Reshaping a nanobody against a pyrophosphokinase

The target is 2-amino-4-hydroxy-6-hydroxymethyldihydropteridine pyrophosphokinase from an unclassified Candidatus Omnitrophota, possibly just one domain of it: MPVCYLGIGSNLGKREKNIKEAIKRINALEETKVIAASGLIETEPIGGPAGQPLFLNGALKIKTKLNAAELLKRLKKIEQELGRVKAARFAARVIDLDILFYGNKIIKRKNLKVPHPRVFMREFVLRPLSELL

The starting binder is a 120-residue nanobody: EVQLAESGGGLVEPGGSLRLSCAASGRISGIIASGWGRQAPGKQRELVATIFRRGGTFYVDSVKGRFTISRDNAKNTVYLQMNSLKPEDTAVYYCNAYDVDPGSPDGLSWGQGTQVTVSS

A model of the two together, with the target as the first chain:
């Protein structure tokens, strides 16, 4: 059962509540358990216009028997379900979920790259992730 | 265009140690993480260890506590110290580098590999 690391973030609505709800839904996925969650840090959006809401960002350590493609599919479904309430109005996100590492695998597909290339550039990813490594 | 050159592989008895080196050259300013993967015969290439430009490290569970990744920025060289080697560590070890320069289609480069064999 591979150990995986996820990035999680929110900059719209009740950000902490959105993150807690996303964690609950991830933990409810079949063959999947959230083992640990990092603390949350507040960061400014990168590359966005001035005045965008601040992000809360964290990282998750999980175990899952879902393969990486199926895990991504389920994470995107959670994003859509939580984001459907407000996604049509703003570029801001109710919830963002990314796969950062999937066990020891190296995956290079069009919409799934693991390890995630941008994990290494972003302080808001690296700092929470380092709590769990 | 990053060029990665591995060295330090060889034959070692179980319980022994080896130190691998990976010298980076060419366009290295865009490298944000470096590391090692390995591929045993008949298996897919897997991650081993990663060192981030900002100093954090990641190890896969099978090598945690036995392998140490480090970097010498003056030499543009990444090292993998492998202690307490086991037969299942036998593989070709590949250095890698993550480069997220805009316009890079892949972002991940690999060296040519160095053979590590752990056998009695």
């Amino acid at each position: 059962m591979p150990v995986c690391y996820l990035g999680i973030g929110s900059n719209l609505g009740k950000r902490e509540k959105n993150i807690k709800e996303a964690i609950k839904r991830i933990n409810a996925l079949e063959e999947t358990k959230v083992i640990a969650a990092s603390g949350l840090i507040e960061t400014e959006p990168i590359g966005g216009p001035a005045g965008q809401p601040l992000f809360l960002n964290g990282a998750l350590k999980i175990k899952t028997k879902l393969n990486a493609a199926e895990l991504l599919k389920r994470l995107k479904k959670i994003e859509q379900e939580l984001g459907r309430v407000k996604a049509a109005r703003f570029a801001a996100r109710v919830i963002d979920l990314d796969i950062l590492f999937y066990g020891n695998k190296i995956i290079k597909r069009k919409n799934l790259k693991v390890p995630h290339p941008r994990v290494f550039m972003r302080e808001f990813v690296l700092r929470p992730l380092s709590e769990l490594l | 265009e990053v060029q990665l050159a591995e060295s330090g592989g060889g034959l070692v008895e179980p319980g022994g140690s080896l130190r691998l080196s990976c010298a980076a050259s060419g366009r290295i300013s865009g490298i944000i993480a470096s590391g090692w993967g390995r591929q045993a015969p008949g298996k897919q290439r897997e991650l081993v260890a990663t060192i981030f430009r900002r100093g954090g490290t990641f190890y896969v569970d099978s090598v945690k506590g036995r392998f140490t990744i480090s970097r010498d920025n003056a030499k543009n060289t990444v090292y993998l110290q492998m202690n307490s080697l086991k037969p299942e560590d036998t593989a070709v070890y590949y250095c890698n580098a993550y480069d997220v320069d805009p316009g890079s289609p892949d972002g991940l480069s690999w060296g040519q590999g160095t053979q590590v064999t752990v056998s009695s």

The site is largely hydrophobic. On the target, V119, F120, M121, L126 and S130 lie in helices, Y5 and F101 in strands, and G103, N104, I106, P115 and L133 in loops, with charges at E123 and K108. The nanobody meets it with all three CDRs and part of its framework. Numbering runs sequentially along each chain, without an antibody scheme.

All structures and outcomes here are a model's predictions, plausible but untested by experiment. Each variant is built on and compared with the baseline, the best design so far.

F58M/Y98V is predicted to be strongly deleterious. Binder F58, in CDR2, lies against target F101 and L133, while Y98, in CDR3, touches target F120. With both rings gone the model finds no reliable binding arrangement, and either loss could be responsible.

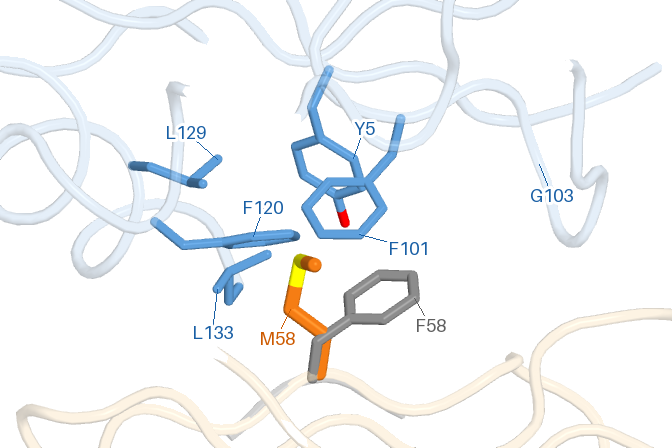
F58M overlaid on the earlier pose near target F101 and L133, with the old side chain gray, the new one orange and target residues blue. Dashes in these pictures mark polar contacts in a single prediction; some don't hold up in repeat predictions, and the text doesn't count them.

With F52N/R54W/Y98R, the modelled interface deteriorates sharply. In CDR2, F52 rests on target F120, L126 and L133, and R54 forms a salt bridge with target E123. The variant cannot be placed with confidence, perhaps because it removes that charge pair and brings polar groups to a greasy surface.

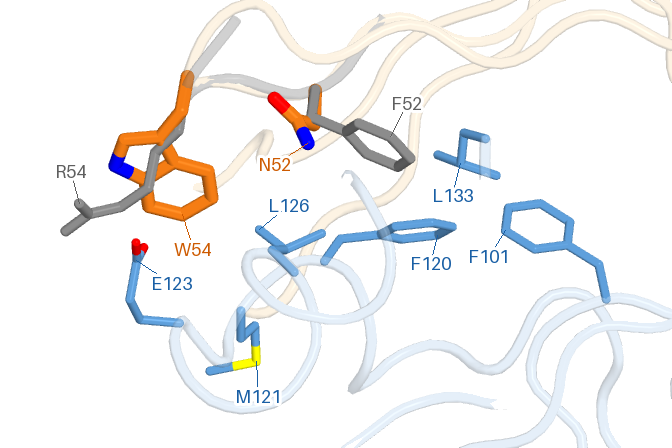
F52N/R54W overlaid on the earlier pose near target F120, E123, L126 and L133.

I32V is expected to help, and it becomes the baseline. In CDR1, isoleucine touches target F120 and M121, whereas valine, one carbon smaller, touches only F120. It may fit more easily, but the contacts alone do not explain the gain.

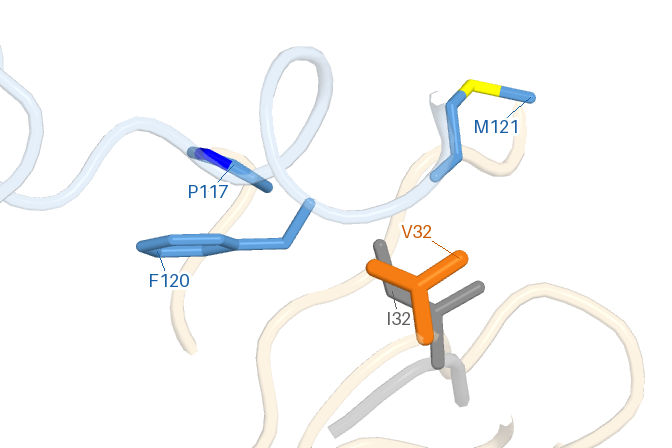
I32V beside target P117, F120 and M121.

Y98V on its own is computed to be highly unfavorable. In this baseline's model the tyrosine lies against target P115 and P117, and with valine no dependable pose emerges. A short, branched side chain probably cannot replace the ring's broad face.

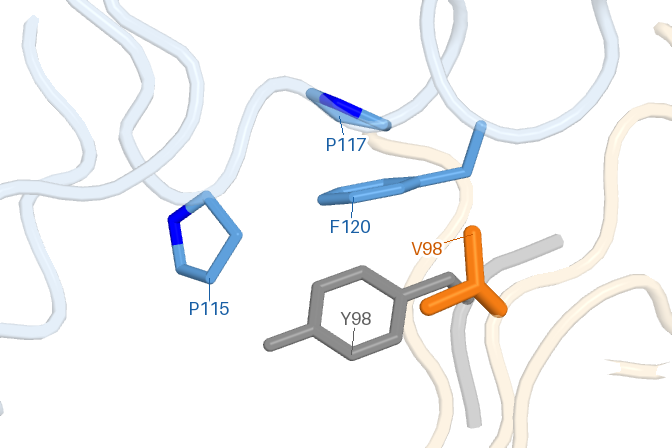
Y98V with target P115, P117 and F120.

With G56L/F58Y the modelled interaction gets stronger, and both substitutions carry forward. Glycine 56, in CDR2, has no lasting contact, but leucine reaches target L126, S130 and L133. Tyrosine 58 keeps the phenylalanine's contacts with target Y5, F101 and L133 and adds a hydrogen bond to the backbone of G103. Binder F52 meanwhile trades target L133 for V119. Either the added packing or the hydrogen bond could account for the gain.

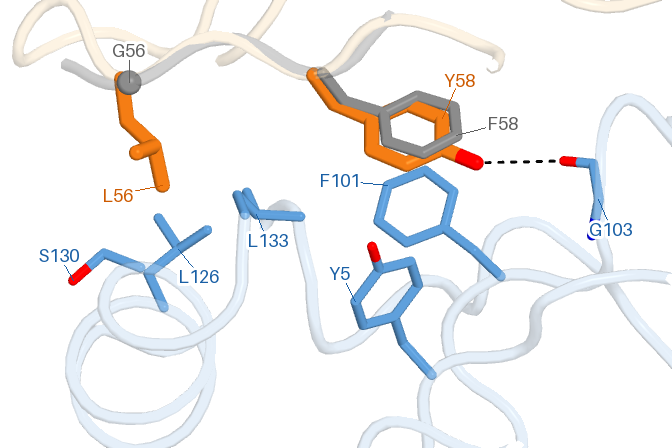
G56L/F58Y among target Y5, F101, G103, L126, S130 and L133.

F52Y/V100D is expected to hurt badly. Tyrosine 52 keeps target F120 and L126 but loses F101 and V119, and binder L56 slips off L126. In CDR3, aspartate 100 still touches target M121, as valine does. A hydroxyl and a charge may both be costly against these nonpolar neighbors.

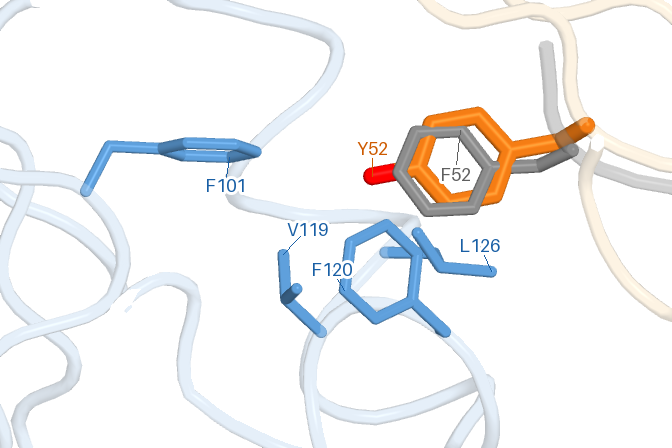
F52Y with target F101, V119, F120 and L126.

The modelled interaction gets much weaker with F52L/Y58F/Y98V, which yields no trustworthy pose. The variant shrinks the side chain facing target V119 and L126, removes the hydroxyl that bonds to G103, and takes a ring away from F120. Y98V is damaging enough alone that this says little about the other two.

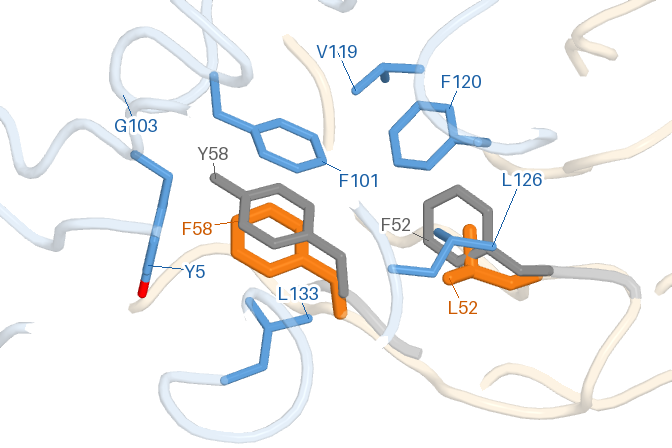
F52L/Y58F near target F101, G103, V119, F120 and L133.

L56F/Y98H/L108I is predicted to be neutral, so the baseline stands. Histidine 98 retains the contact with target F120, suggesting that another flat ring can serve there. Phenylalanine 56 keeps target L126 and S130 but loses L133, and CDR3 residue 108 only grazes target K108 as either leucine or isoleucine. Elsewhere, binder L47 loses target P115, and binder K64 approaches the like-charged target K61.

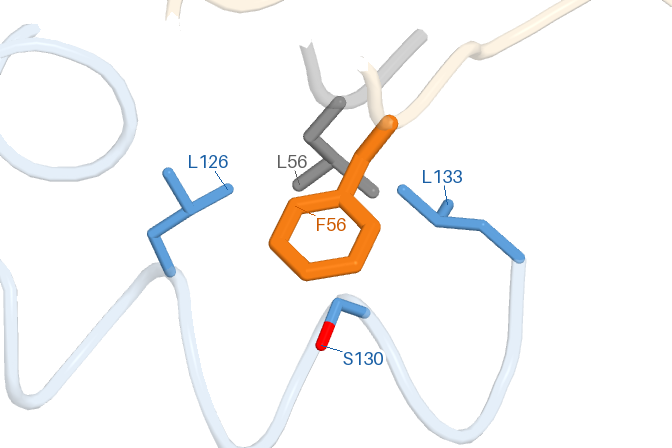
L56F beside target L126, S130 and L133.

Y58T/Y98I is computed to be very unfavorable, leaving the binder without a convincing placement. Threonine has a hydroxyl, but is probably too short to reach target G103 or span Y5, F101 and L133. Isoleucine also removes the ring that meets target F120.

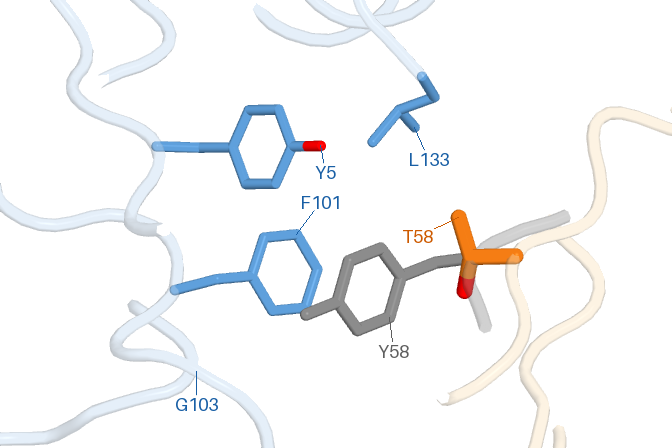
Y58T with target Y5, F101, G103 and L133.

Under L56F/Y58L the modelled interface deteriorates greatly. Leucine 58 still touches target Y5, F101 and L133 but cannot hydrogen bond to G103. Phenylalanine 56 holds only target S130, and binder F52 loses V119, although framework R45 gains I106. Since L56F appears in a neutral variant, position 58 is the likelier cause.

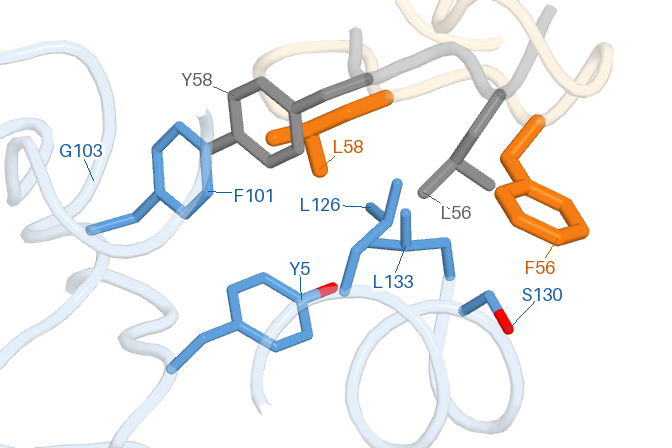
L56F/Y58L among target Y5, F101, G103, L126, S130 and L133.

R54W/T57I/Y58F is predicted to be deleterious. Arginine 54, only just touching target E123 in this baseline, gives way to a tryptophan against L126. CDR2 residue 57 merely brushes target L133 before and after. Phenylalanine 58 preserves the ring's contacts but drops the bond to target G103, a plausible contributor to the decline.

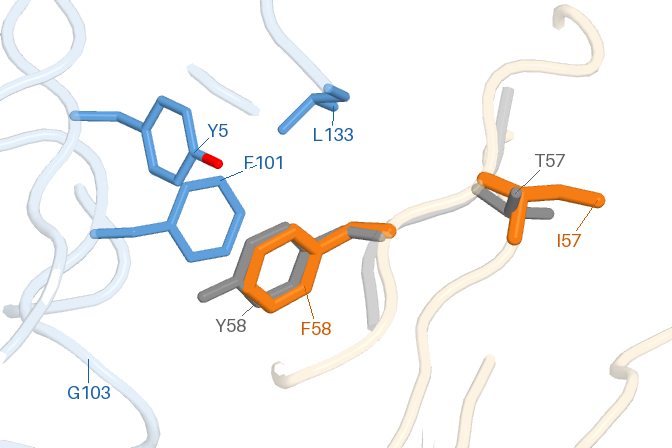
T57I/Y58F near target Y5, F101, G103 and L133.

Y58V/L108E is expected to hurt considerably. Valine 58 reaches only target L133, giving up Y5, F101 and the G103 hydrogen bond. Binder E108 forms a salt bridge with target K108 and binder R45 picks up I106, but these evidently do not compensate.

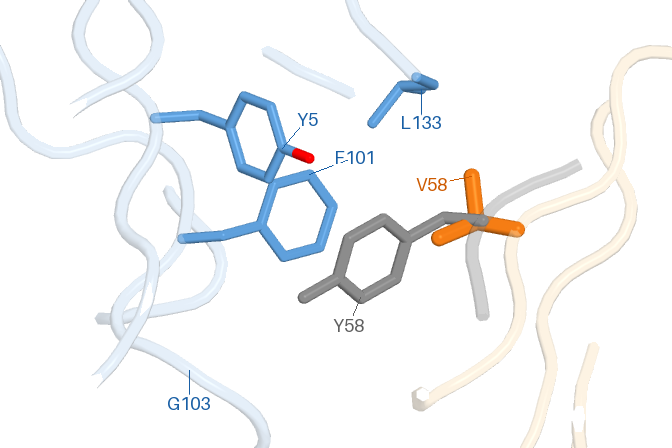
Y58V with target Y5, F101, G103 and L133.

A33F/Y58M/Y98V makes the modelled interaction far weaker. In CDR1, alanine 33 touches target F120, while phenylalanine finds no stable contact, perhaps for lack of room. Methionine 58 keeps the tyrosine's packing partners without the bond to target G103. Valine 98 does reach target F120 here, and binder R45 gains I106, so a retained contact is no guarantee of a good fit.

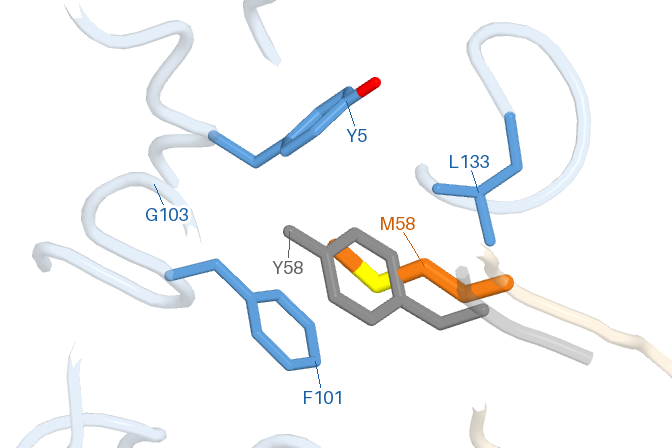
Y58M beside target Y5, F101, G103 and L133.

L108E alone is predicted to be neutral and is not kept. Glutamate turns a glancing contact with target K108 into a salt bridge, whose benefit may be offset by the cost of drawing both charges away from water. This points to valine as the source of the damage in Y58V/L108E.

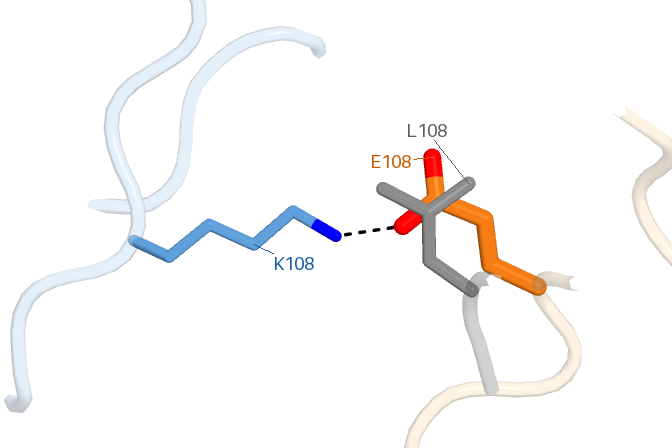
L108E and target K108.

Y58D is computed to be severely unfavorable. The tyrosine's packing on target Y5, F101 and L133 and its bond to G103 give way to no credible pose at all. A short, charged side chain is presumably a poor match for this hydrophobic patch.

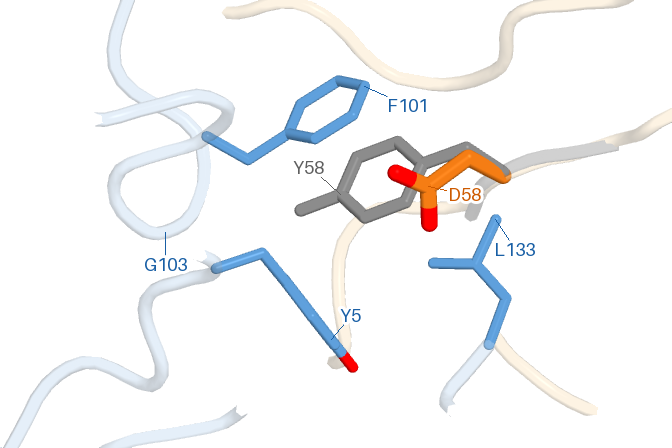
Y58D overlaid on the earlier pose near target Y5, F101, G103 and L133.

With F52Y/Y98H/V100L the modelled interface deteriorates drastically, and the binder's position becomes uncertain. The original residues touch target F101, V119, F120, M121 and L126. Y98H has been tolerated in another combination, while F52Y now appears in a second heavy loss. That casts suspicion on its hydroxyl, though the larger leucine beside target M121 could also contribute.

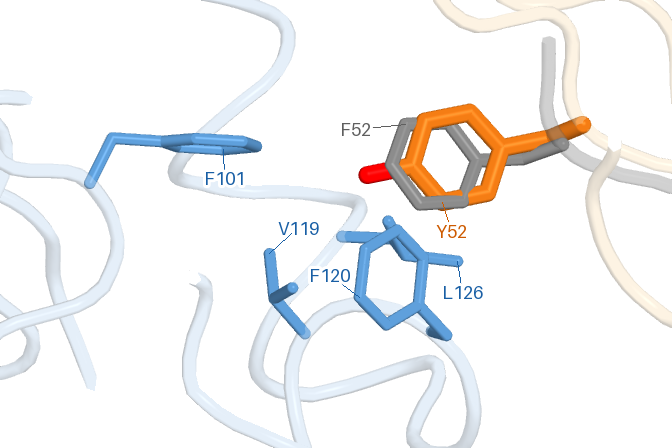
F52Y near target F101, V119, F120 and L126.

F52L/V100T/L108E is predicted to be beneficial, and all three substitutions enter the baseline. Leucine 52 gives up target F101 but keeps V119, F120 and L126. Threonine 100, similar in shape to valine, stays on target M121, and glutamate 108 pairs with target K108. Because L108E alone is neutral, the gain probably involves position 52 or 100, but their shares cannot be separated.

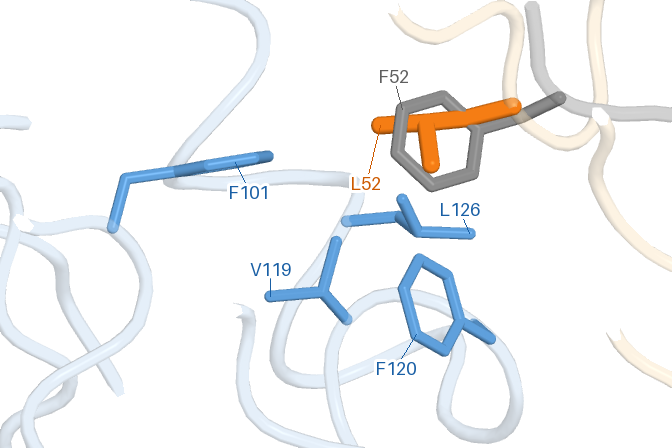
F52L among target F101, V119, F120 and L126.

L52V is expected to hurt, and leucine stays. Valine holds target F120 and L126 but loses V119, which a new contact between binder T50 and target F120 does not make up for. The shorter side chain seems to underfill the space.

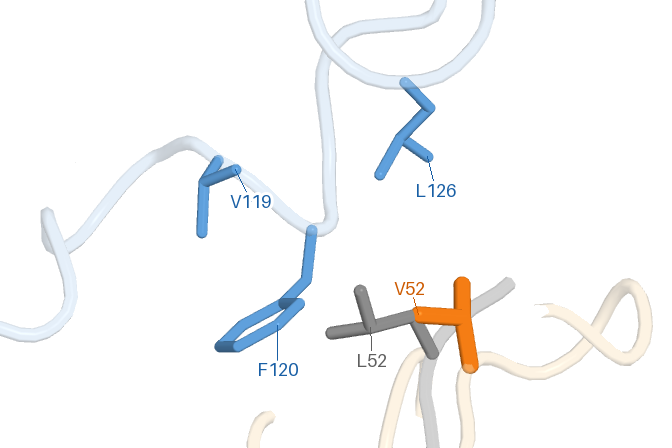
L52V with target V119, F120 and L126.

The best design carries I32V/F52L/G56L/F58Y/V100T/L108E. It has a confidently modelled interface and is predicted to bind far better than the start: EVQLAESGGGLVEPGGSLRLSCAASGRISGIVASGWGRQAPGKQRELVATILRRGLTYYVDSVKGRFTISRDNAKNTVYLQMNSLKPEDTAVYYCNAYDTDPGSPDGESWGQGTQVTVSS

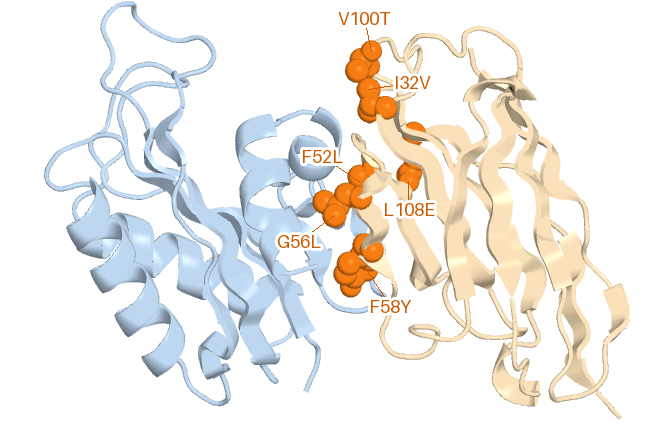
The final complex, with the target pale blue, the binder pale orange and side chains that differ from the start as orange spheres.

For this target, the predictions favor a close hydrophobic fit from CDR2. Binder position 58 does best with tyrosine, whose ring covers target Y5, F101 and L133 while its hydroxyl reaches the G103 backbone. Position 52 suits leucine or phenylalanine, nonpolar and long enough to reach target V119 as well as F120 and L126. Leucine at 56, introduced together with Y58, extends the packing to target S130 and L133.

Around target F120 and M121, the predictions favor a ring at binder position 98, with tyrosine retained and histidine tolerated in one combination. Its companions in the best design are compact: V32, A33 and T100.

The remaining modelled contacts are worth preserving, though most go untested. Framework R45, E46, L47, V60 and W110 cover the target's N104 and I106 region, where L47 makes a backbone hydrogen bond to N104. Binder R53 bonds to the target's M121 backbone, R54 pairs with target E123, and D106 and E108 pair with target K108.

The predictions argue against replacing Y58, putting a branched aliphatic residue at 98, or using a short or polar side chain at 52. They also caution against counting on an added salt bridge to make up for lost packing.